# A minibinder against a dienelactone hydrolase domain

The binder covered a surface made of an exposed strand edge, the helices on either side, and several nearby loops. That surface belonged to a dienelactone hydrolase domain-containing protein from flowering plants.

Target sequence: MGGALSIASGVLIPEVDAVVAFYGVPPQELADPTQTRAPVQAHFGELDNFVGFSDITAAKALEEKLKSSGLPHEVHIYPGSGHAFMNRSAEGIKRRKEMGLNDEDEAAVDLAWSRFNSWMSQYLSV

Starting binder, 88 residues: QTLLDAMLEMLEIVRRFARGTLVMEDGDSVVVVARDERGRIVYMRLRVEITYDSRGNPIHRLYFEESPDGSFVDPDSVVGALAIRNRR

In silico complex, binder last:
Amino acid sequence: MGGALSIASGVLIPEVDAVVAFYGVPPQELADPTQTRAPVQAHFGELDNFVGFSDITAAKALEEKLKSSGLPHEVHIYPGSGHAFMNRSAEGIKRRKEMGLNDEDEAAVDLAWSRFNSWMSQYLSV
Amino acid sequence: QTLLDAMLEMLEIVRRFARGTLVMEDGDSVVVVARDERGRIVYMRLRVEITYDSRGNPIHRLYFEESPDGSFVDPDSVVGALAIRNRR
Repeated sequence: MGGALSIASGVLIPEVDAVVAFYGVPPQELADPTQTRAPVQAHFGELDNFVGFSDITAAKALEEKLKSSGLPHEVHIYPGSGHAFMNRSAEGIKRRKEMGLNDEDEAAVDLAWSRFNSWMSQYLSV
Repeated sequence: QTLLDAMLEMLEIVRRFARGTLVMEDGDSVVVVARDERGRIVYMRLRVEITYDSRGNPIHRLYFEESPDGSFVDPDSVVGALAIRNRR
């Protein structure tokens, strides 16, 4: 759900210079990513089953909309990771195990944070 | 101030989402990164707390938290980030 706010802000708020989103797309009637004013980096787990919000189909649709915006974008899909794979709290780990997911996401988490830092550093320096 | 203006617009976006659907989960946060008036990087966090009224309708409470060095106690709650132009 939360990545939706960051993407929507890049569409609706002129002062936003860059967006990073984790596992969420906004409802199109509230914010259309084809109209984004800011570069978007988005991150999704391959095995995310939150259909229509953060699943792989939603991620690929977001990428096509960002492509049509003409702005820089990255959509990253992490093999073997489920919804909210970046949440390493005990509750998050338990939830993913109850869904039958492997809780060995550490490489994906490290890579996603590295990509986050690169994206933000690139656009914040301006 | 540009940062304040962006924070107010984020609040309006959340209000619109809350009217139609529940889009933010309890404890979700978005990191906001901006430069202050001196050009220093400022980190803030918009955190969402959700409770429910007696009829089951969600009540969203929004918190803005500042961290001069970018550390937050709960990085696991971060679901997005924004870089915001601050040229004033």

In the starting design, the binder's fourth strand paired with the target's strand through backbone hydrogen bonds from binder Val79, Ala81 and Ala83. The binder's first helix lay against target Leu5, Ala8, Leu12 and Ile13. All structures and outcomes here came from prediction, and none was measured in a laboratory. Every replacement was made in the binder, and each variant was built from and compared with the best design so far.

## The paired strand and its surroundings

The first variant had leucine in place of Met44, a second-strand residue with no steady target contact. The modelled interface was essentially unchanged. Leucine did not reach the target either, and methionine stayed.

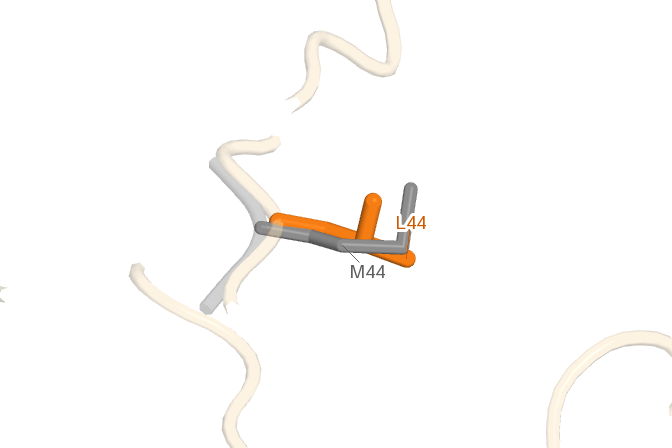
Leucine in place of binder Met44, with the old side chain gray, the new one orange, and no target residue (blue in other close-ups) near enough to draw. These views use one predicted model apiece and draw its polar contacts as dashes; a bond that most other predictions lack is treated as absent in the text.

Next came alanine in place of Leu82, which packed from the paired strand against target Ser6, Ser9 and Val19. This was predicted to weaken binding greatly, and no reliable pose emerged. A lone methyl group probably left too much of that space empty.

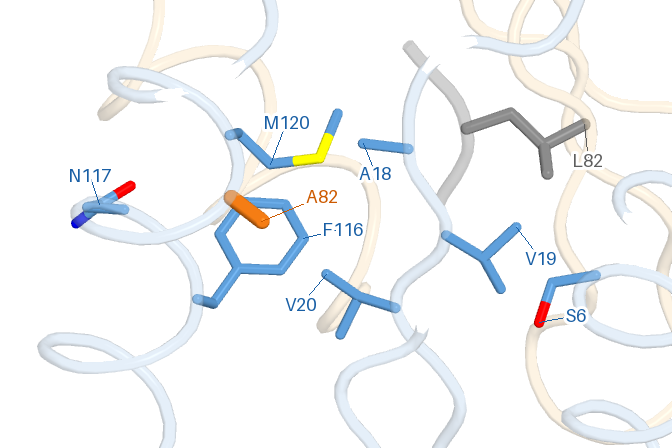
Alanine in place of Leu82, overlaid on the earlier pose near target Ser6 and Val19.

Three replacements followed together: arginine in place of Glu9, which touched target Ile13; valine in place of Glu49, which had no steady contact; and proline in place of Leu82. The modelled interface deteriorated sharply, leaving the binder's position uncertain. Proline fits poorly in strands, but this variant could not separate the three effects.

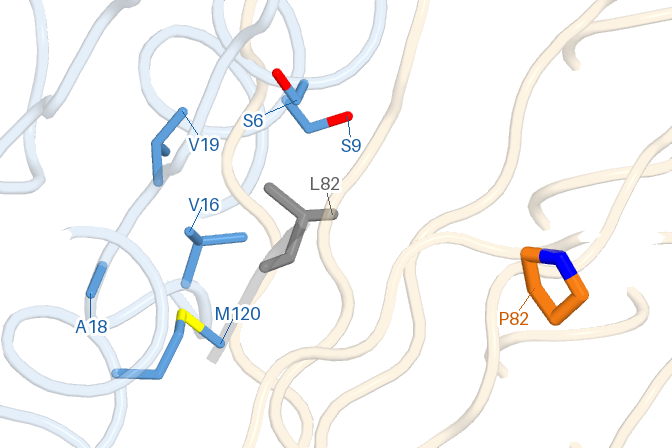
Proline in place of Leu82, overlaid on the earlier pose near target Ser6, Ser9 and Val19.

Another variant combined leucine in place of Phe17, phenylalanine in place of Glu25 and serine in place of Ala34. The old residues had met target Pro27 and Leu30, Met1, and (faintly) Leu124, respectively. The set was predicted to diminish binding severely. Without a dependable pose, the cause remained unclear.

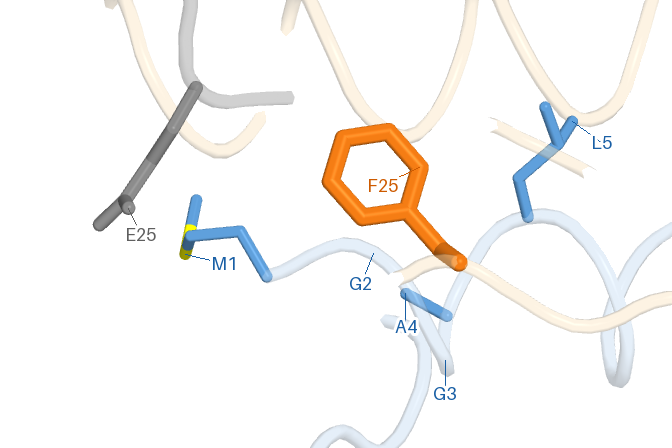
Phenylalanine in place of Glu25, overlaid on the earlier pose near target Met1, Gly2 and Leu5.

Valine was then tried in place of Leu82, the residue facing target Ser6, Ser9 and Val19. The modelled interface improved, and this became the best design so far. Val82 packed on target Ser6 and Val16. Valine branches at its beta carbon, which favors strands, so it may have steadied the backbone while supplying bulk that alanine lacked.

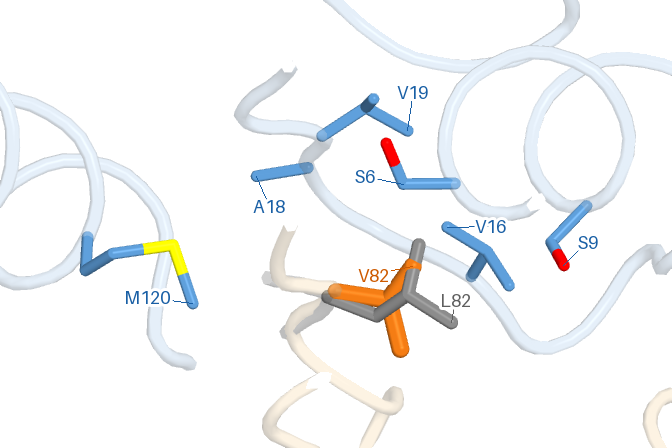
Valine in place of Leu82, near target Ser6 and Val16.

Proline in place of Val82 altered that same contact with target Ser6 and Val16. It was predicted to weaken binding drastically, and the model found no convincing pose. Proline's ring restricts the backbone and probably distorted the strand between two residues hydrogen-bonded to the target.

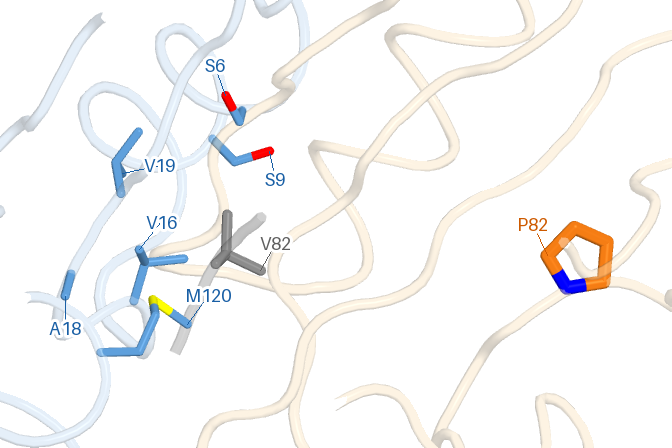
Proline in place of Val82, overlaid on the earlier pose near target Ser6 and Val16.

The next variant had phenylalanine in place of Val78, tryptophan in place of Ala83 and tyrosine in place of Asn86. Val78 had touched target Trp113, Ala83 had packed on target Ala18, Met120 and Leu124, and Asn86 had no steady partner. The modelled interface deteriorated badly, with no trustworthy pose. The added rings may have crowded it, though none was tested alone.

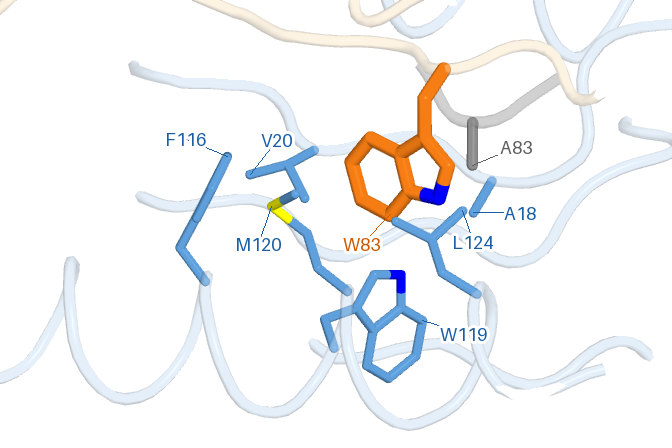
Tryptophan in place of Ala83, near target Ala18, Met120 and Leu124.

## The helix, loops and strand end

Lysine in place of Thr2, methionine in place of Leu22 and tyrosine in place of Ile84 came together. Thr2 had touched target Glu15, Leu22 had grazed target Met1, and Ile84 had packed on target Glu15 and Val16. The combination was predicted to diminish binding. Lys2 and Met22 made no steady contact, and Tyr84 kept only Glu15, so several small packing losses may have added up.

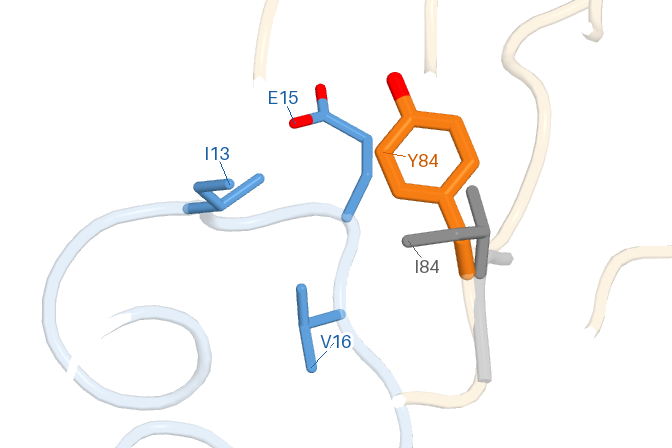
Tyrosine in place of Ile84, near target Glu15 and Val16.

Serine in place of Asp74 and valine in place of Pro75 were combined with proline in place of Val82. Asp74 had no steady contact, Pro75 brushed target Trp113, and Val82 met target Ser6 and Val16. The modelled interface deteriorated greatly and yielded no reliable pose. Pro82 had done this alone, so little could be learned about the loop replacements.

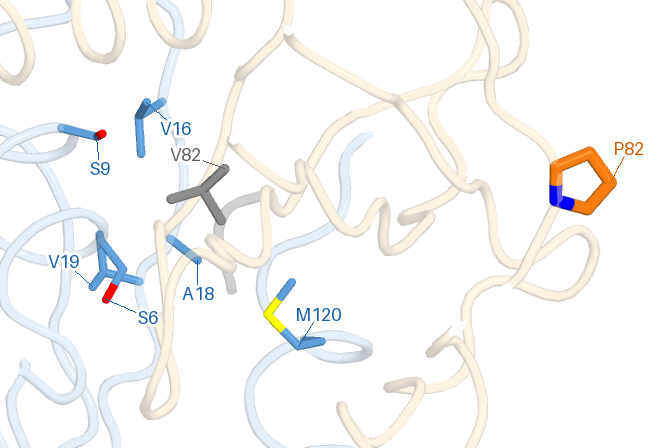
Proline in place of Val82, overlaid on the earlier pose beside target Ser6, Ser9 and Val16.

Another set put tyrosine in place of Phe17, serine in place of Pro75 and leucine in place of Ala83. The old residues had contacted target Leu30, Trp113 (barely), and the patch of Ala18, Met120 and Leu124, respectively. This was predicted to strengthen binding, and all three were carried forward. Tyr17 and Ser75 kept their predecessors' contacts. Leu83 preserved the backbone bonds and packed on target Asp17, Ala18, Tyr123 and Leu124. Fuller coverage of this largely nonpolar patch was a plausible reason, though this variant did not isolate it.

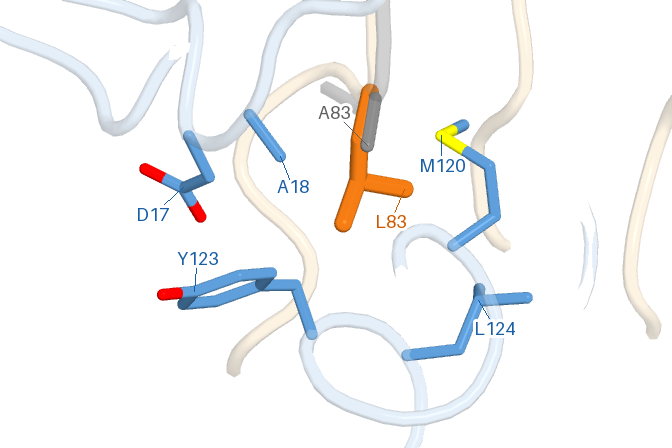
Leucine in place of Ala83, near target Ala18, Tyr123 and Leu124.

Lysine in place of Glu25 reversed the charge of a loop residue touching target Met1. The replacement was predicted to boost binding greatly, giving a new best design so far. Lys25 itself made no steady contact, but the pose shifted. Binder Leu4 now packed on target Glu29 and Leu30, and binder Met7 on target Leu5, while binder Asp5 left the like-charged target Glu15. The benefit probably came from this reseated helix, although the contacts did not explain why lysine moved it.

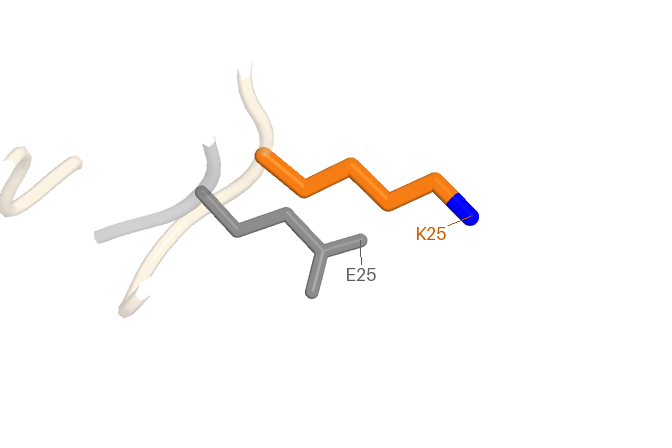
Lysine in place of Glu25, with the old binder overlaid on the new pose and no target residue near enough to draw.

## The aromatic contact and supporting sheet

Aspartate was tried in place of Ser75, which by now packed on target Trp113. The modelled interface deteriorated markedly. Asp75 only grazed the ring, and the pose shifted, costing binder Leu4 and Met7 their recently gained contacts. A negative charge may have been unwelcome between the tryptophan and the binder's own Asp76.

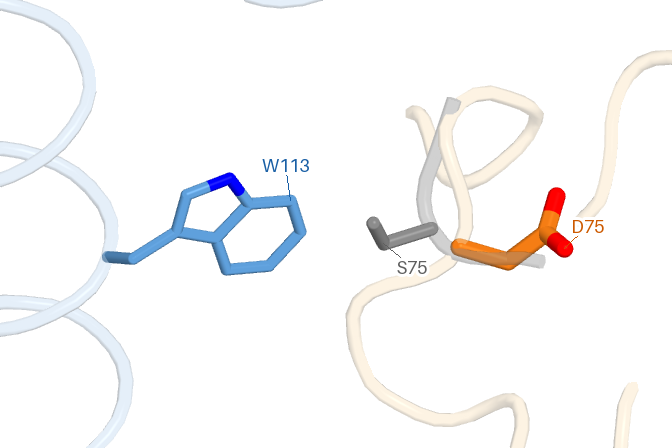
Aspartate in place of Ser75, beside target Trp113.

Arginine in place of Val42 changed a second-strand residue without a steady target contact. It was predicted to weaken binding substantially. Arg42 made no contact either, but binder Met44 lost target Leu5. The effect was presumably indirect, perhaps through disturbed packing within the binder.

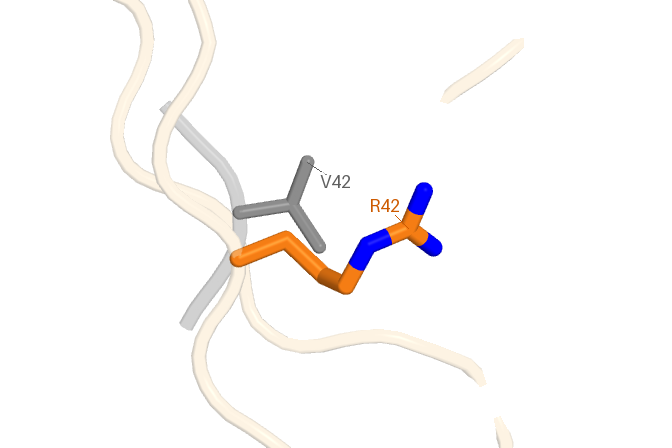
Arginine in place of Val42, with the old binder overlaid on the new pose and no target residue near enough to draw.

## Strand and helix side chains

Leucine in place of Ile84 exchanged isomers at the contact with target Glu15 and Val16. The modelled interface deteriorated steeply. Leu84 retained only Val16, the pose moved, and the helix lost its contacts from Leu4 to target Glu29 and Leu30. As at binder position 82, beta branching probably suited the strand.

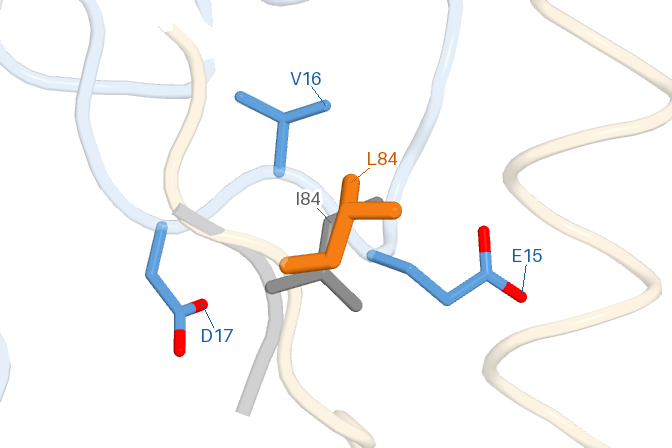
Leucine in place of Ile84, near target Glu15 and Val16.

Alanine then went in place of Val79, which packed on target Gly2 and hydrogen-bonded to target Gly3 and Phe22. This was predicted to diminish binding sharply. The backbone bonds survived, but the Gly2 contact vanished and the pose shifted. Because glycine has no side chain, valine's bulk was probably needed to close the gap.

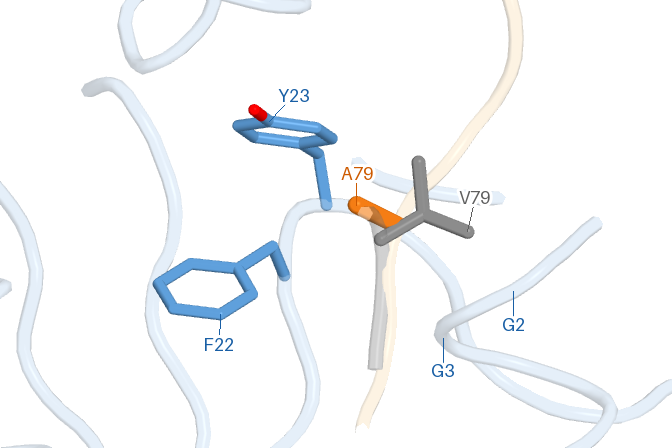
Alanine in place of Val79, near target Gly2, Gly3 and Phe22.

Glutamine in place of Met7 put a polar group where the helix touched target Met1, Leu5, Pro27 and Leu30. The modelled interface held about level, and methionine was retained. Gln7 still reached Leu5 and Leu30, suggesting that a similarly long side chain could suffice.

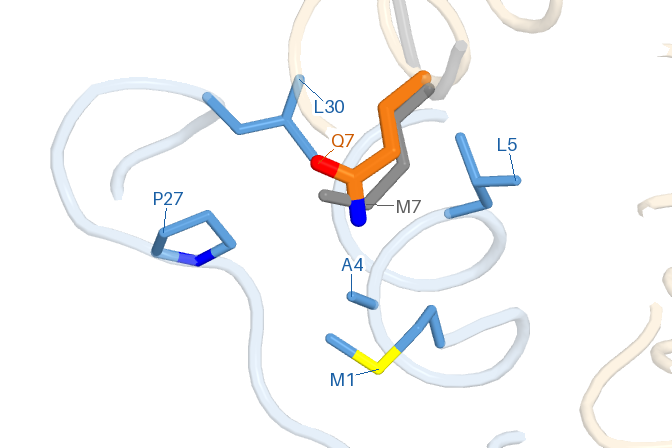
Glutamine in place of Met7, near target Leu5, Pro27 and Leu30.

Alanine in place of Leu83 trimmed the side chain then resting on target Ala18, Met120, Tyr123 and Leu124. It was predicted to weaken binding greatly. Ala83 kept its backbone bonds but lost Met120 and Tyr123, and the pose shifted. This single reversal supported a real role for leucine's nonpolar bulk in the model, at least alongside Lys25.

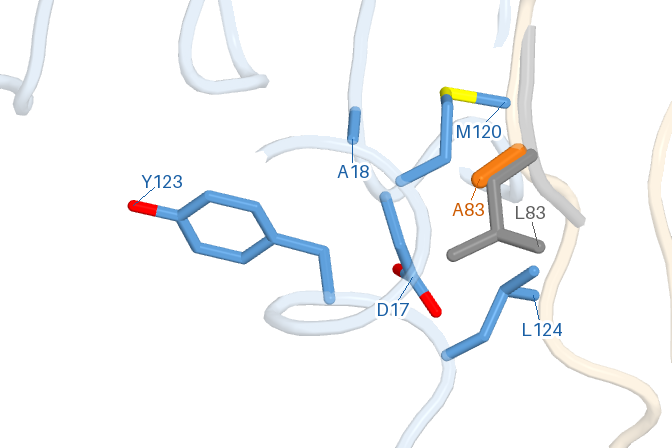
Alanine in place of Leu83, near target Met120, Tyr123 and Leu124.

## What this target wants from a binder

The best design overall carried Tyr17, Lys25, Ser75, Val82 and Leu83. Its interface was modelled with confidence, and it was predicted to bind much more strongly than the starting design.

Final binder: QTLLDAMLEMLEIVRRYARGTLVMKDGDSVVVVARDERGRIVYMRLRVEITYDSRGNPIHRLYFEESPDGSFVDSDSVVGAVLIRNRR

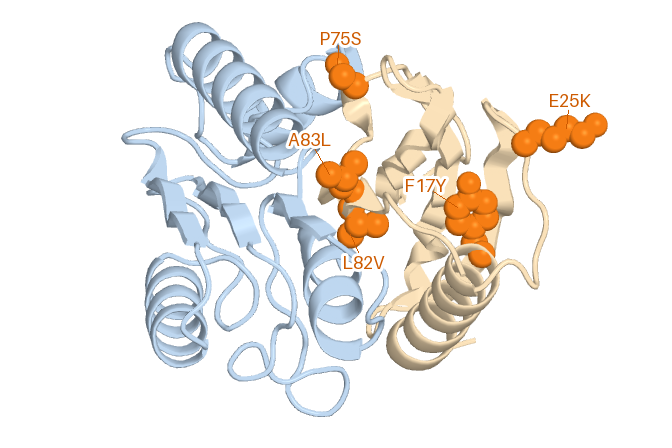
The final complex, with the target pale blue, the binder pale orange, and side chains that differ from the start as orange spheres.

The predictions favored a regular strand, with binder positions 79, 81 and 83 hydrogen-bonded to the target's backbone. Along it they favored valine at 79 against target Gly2, valine at 82 against target Ser6 and Val16, leucine at 83 against target Met120, Tyr123 and Leu124, and isoleucine at 84 against target Glu15 and Val16.

Beside the strand, the favored pose set binder Leu4, Met7 and Leu11 against the nonpolar surface around target Leu5 and Leu30, with glutamine tolerated at 7. Lysine at binder position 25 promoted that pose without a steady contact of its own. Binder Ser75 and Val78 covered target Trp113, while binder Asp76 hydrogen-bonded to the target's Asn87–Ser89 loop.

The predictions disfavored proline at binder position 82, alanine at 79, 82 or 83, leucine at 84, aspartate at 75 and arginine at 42.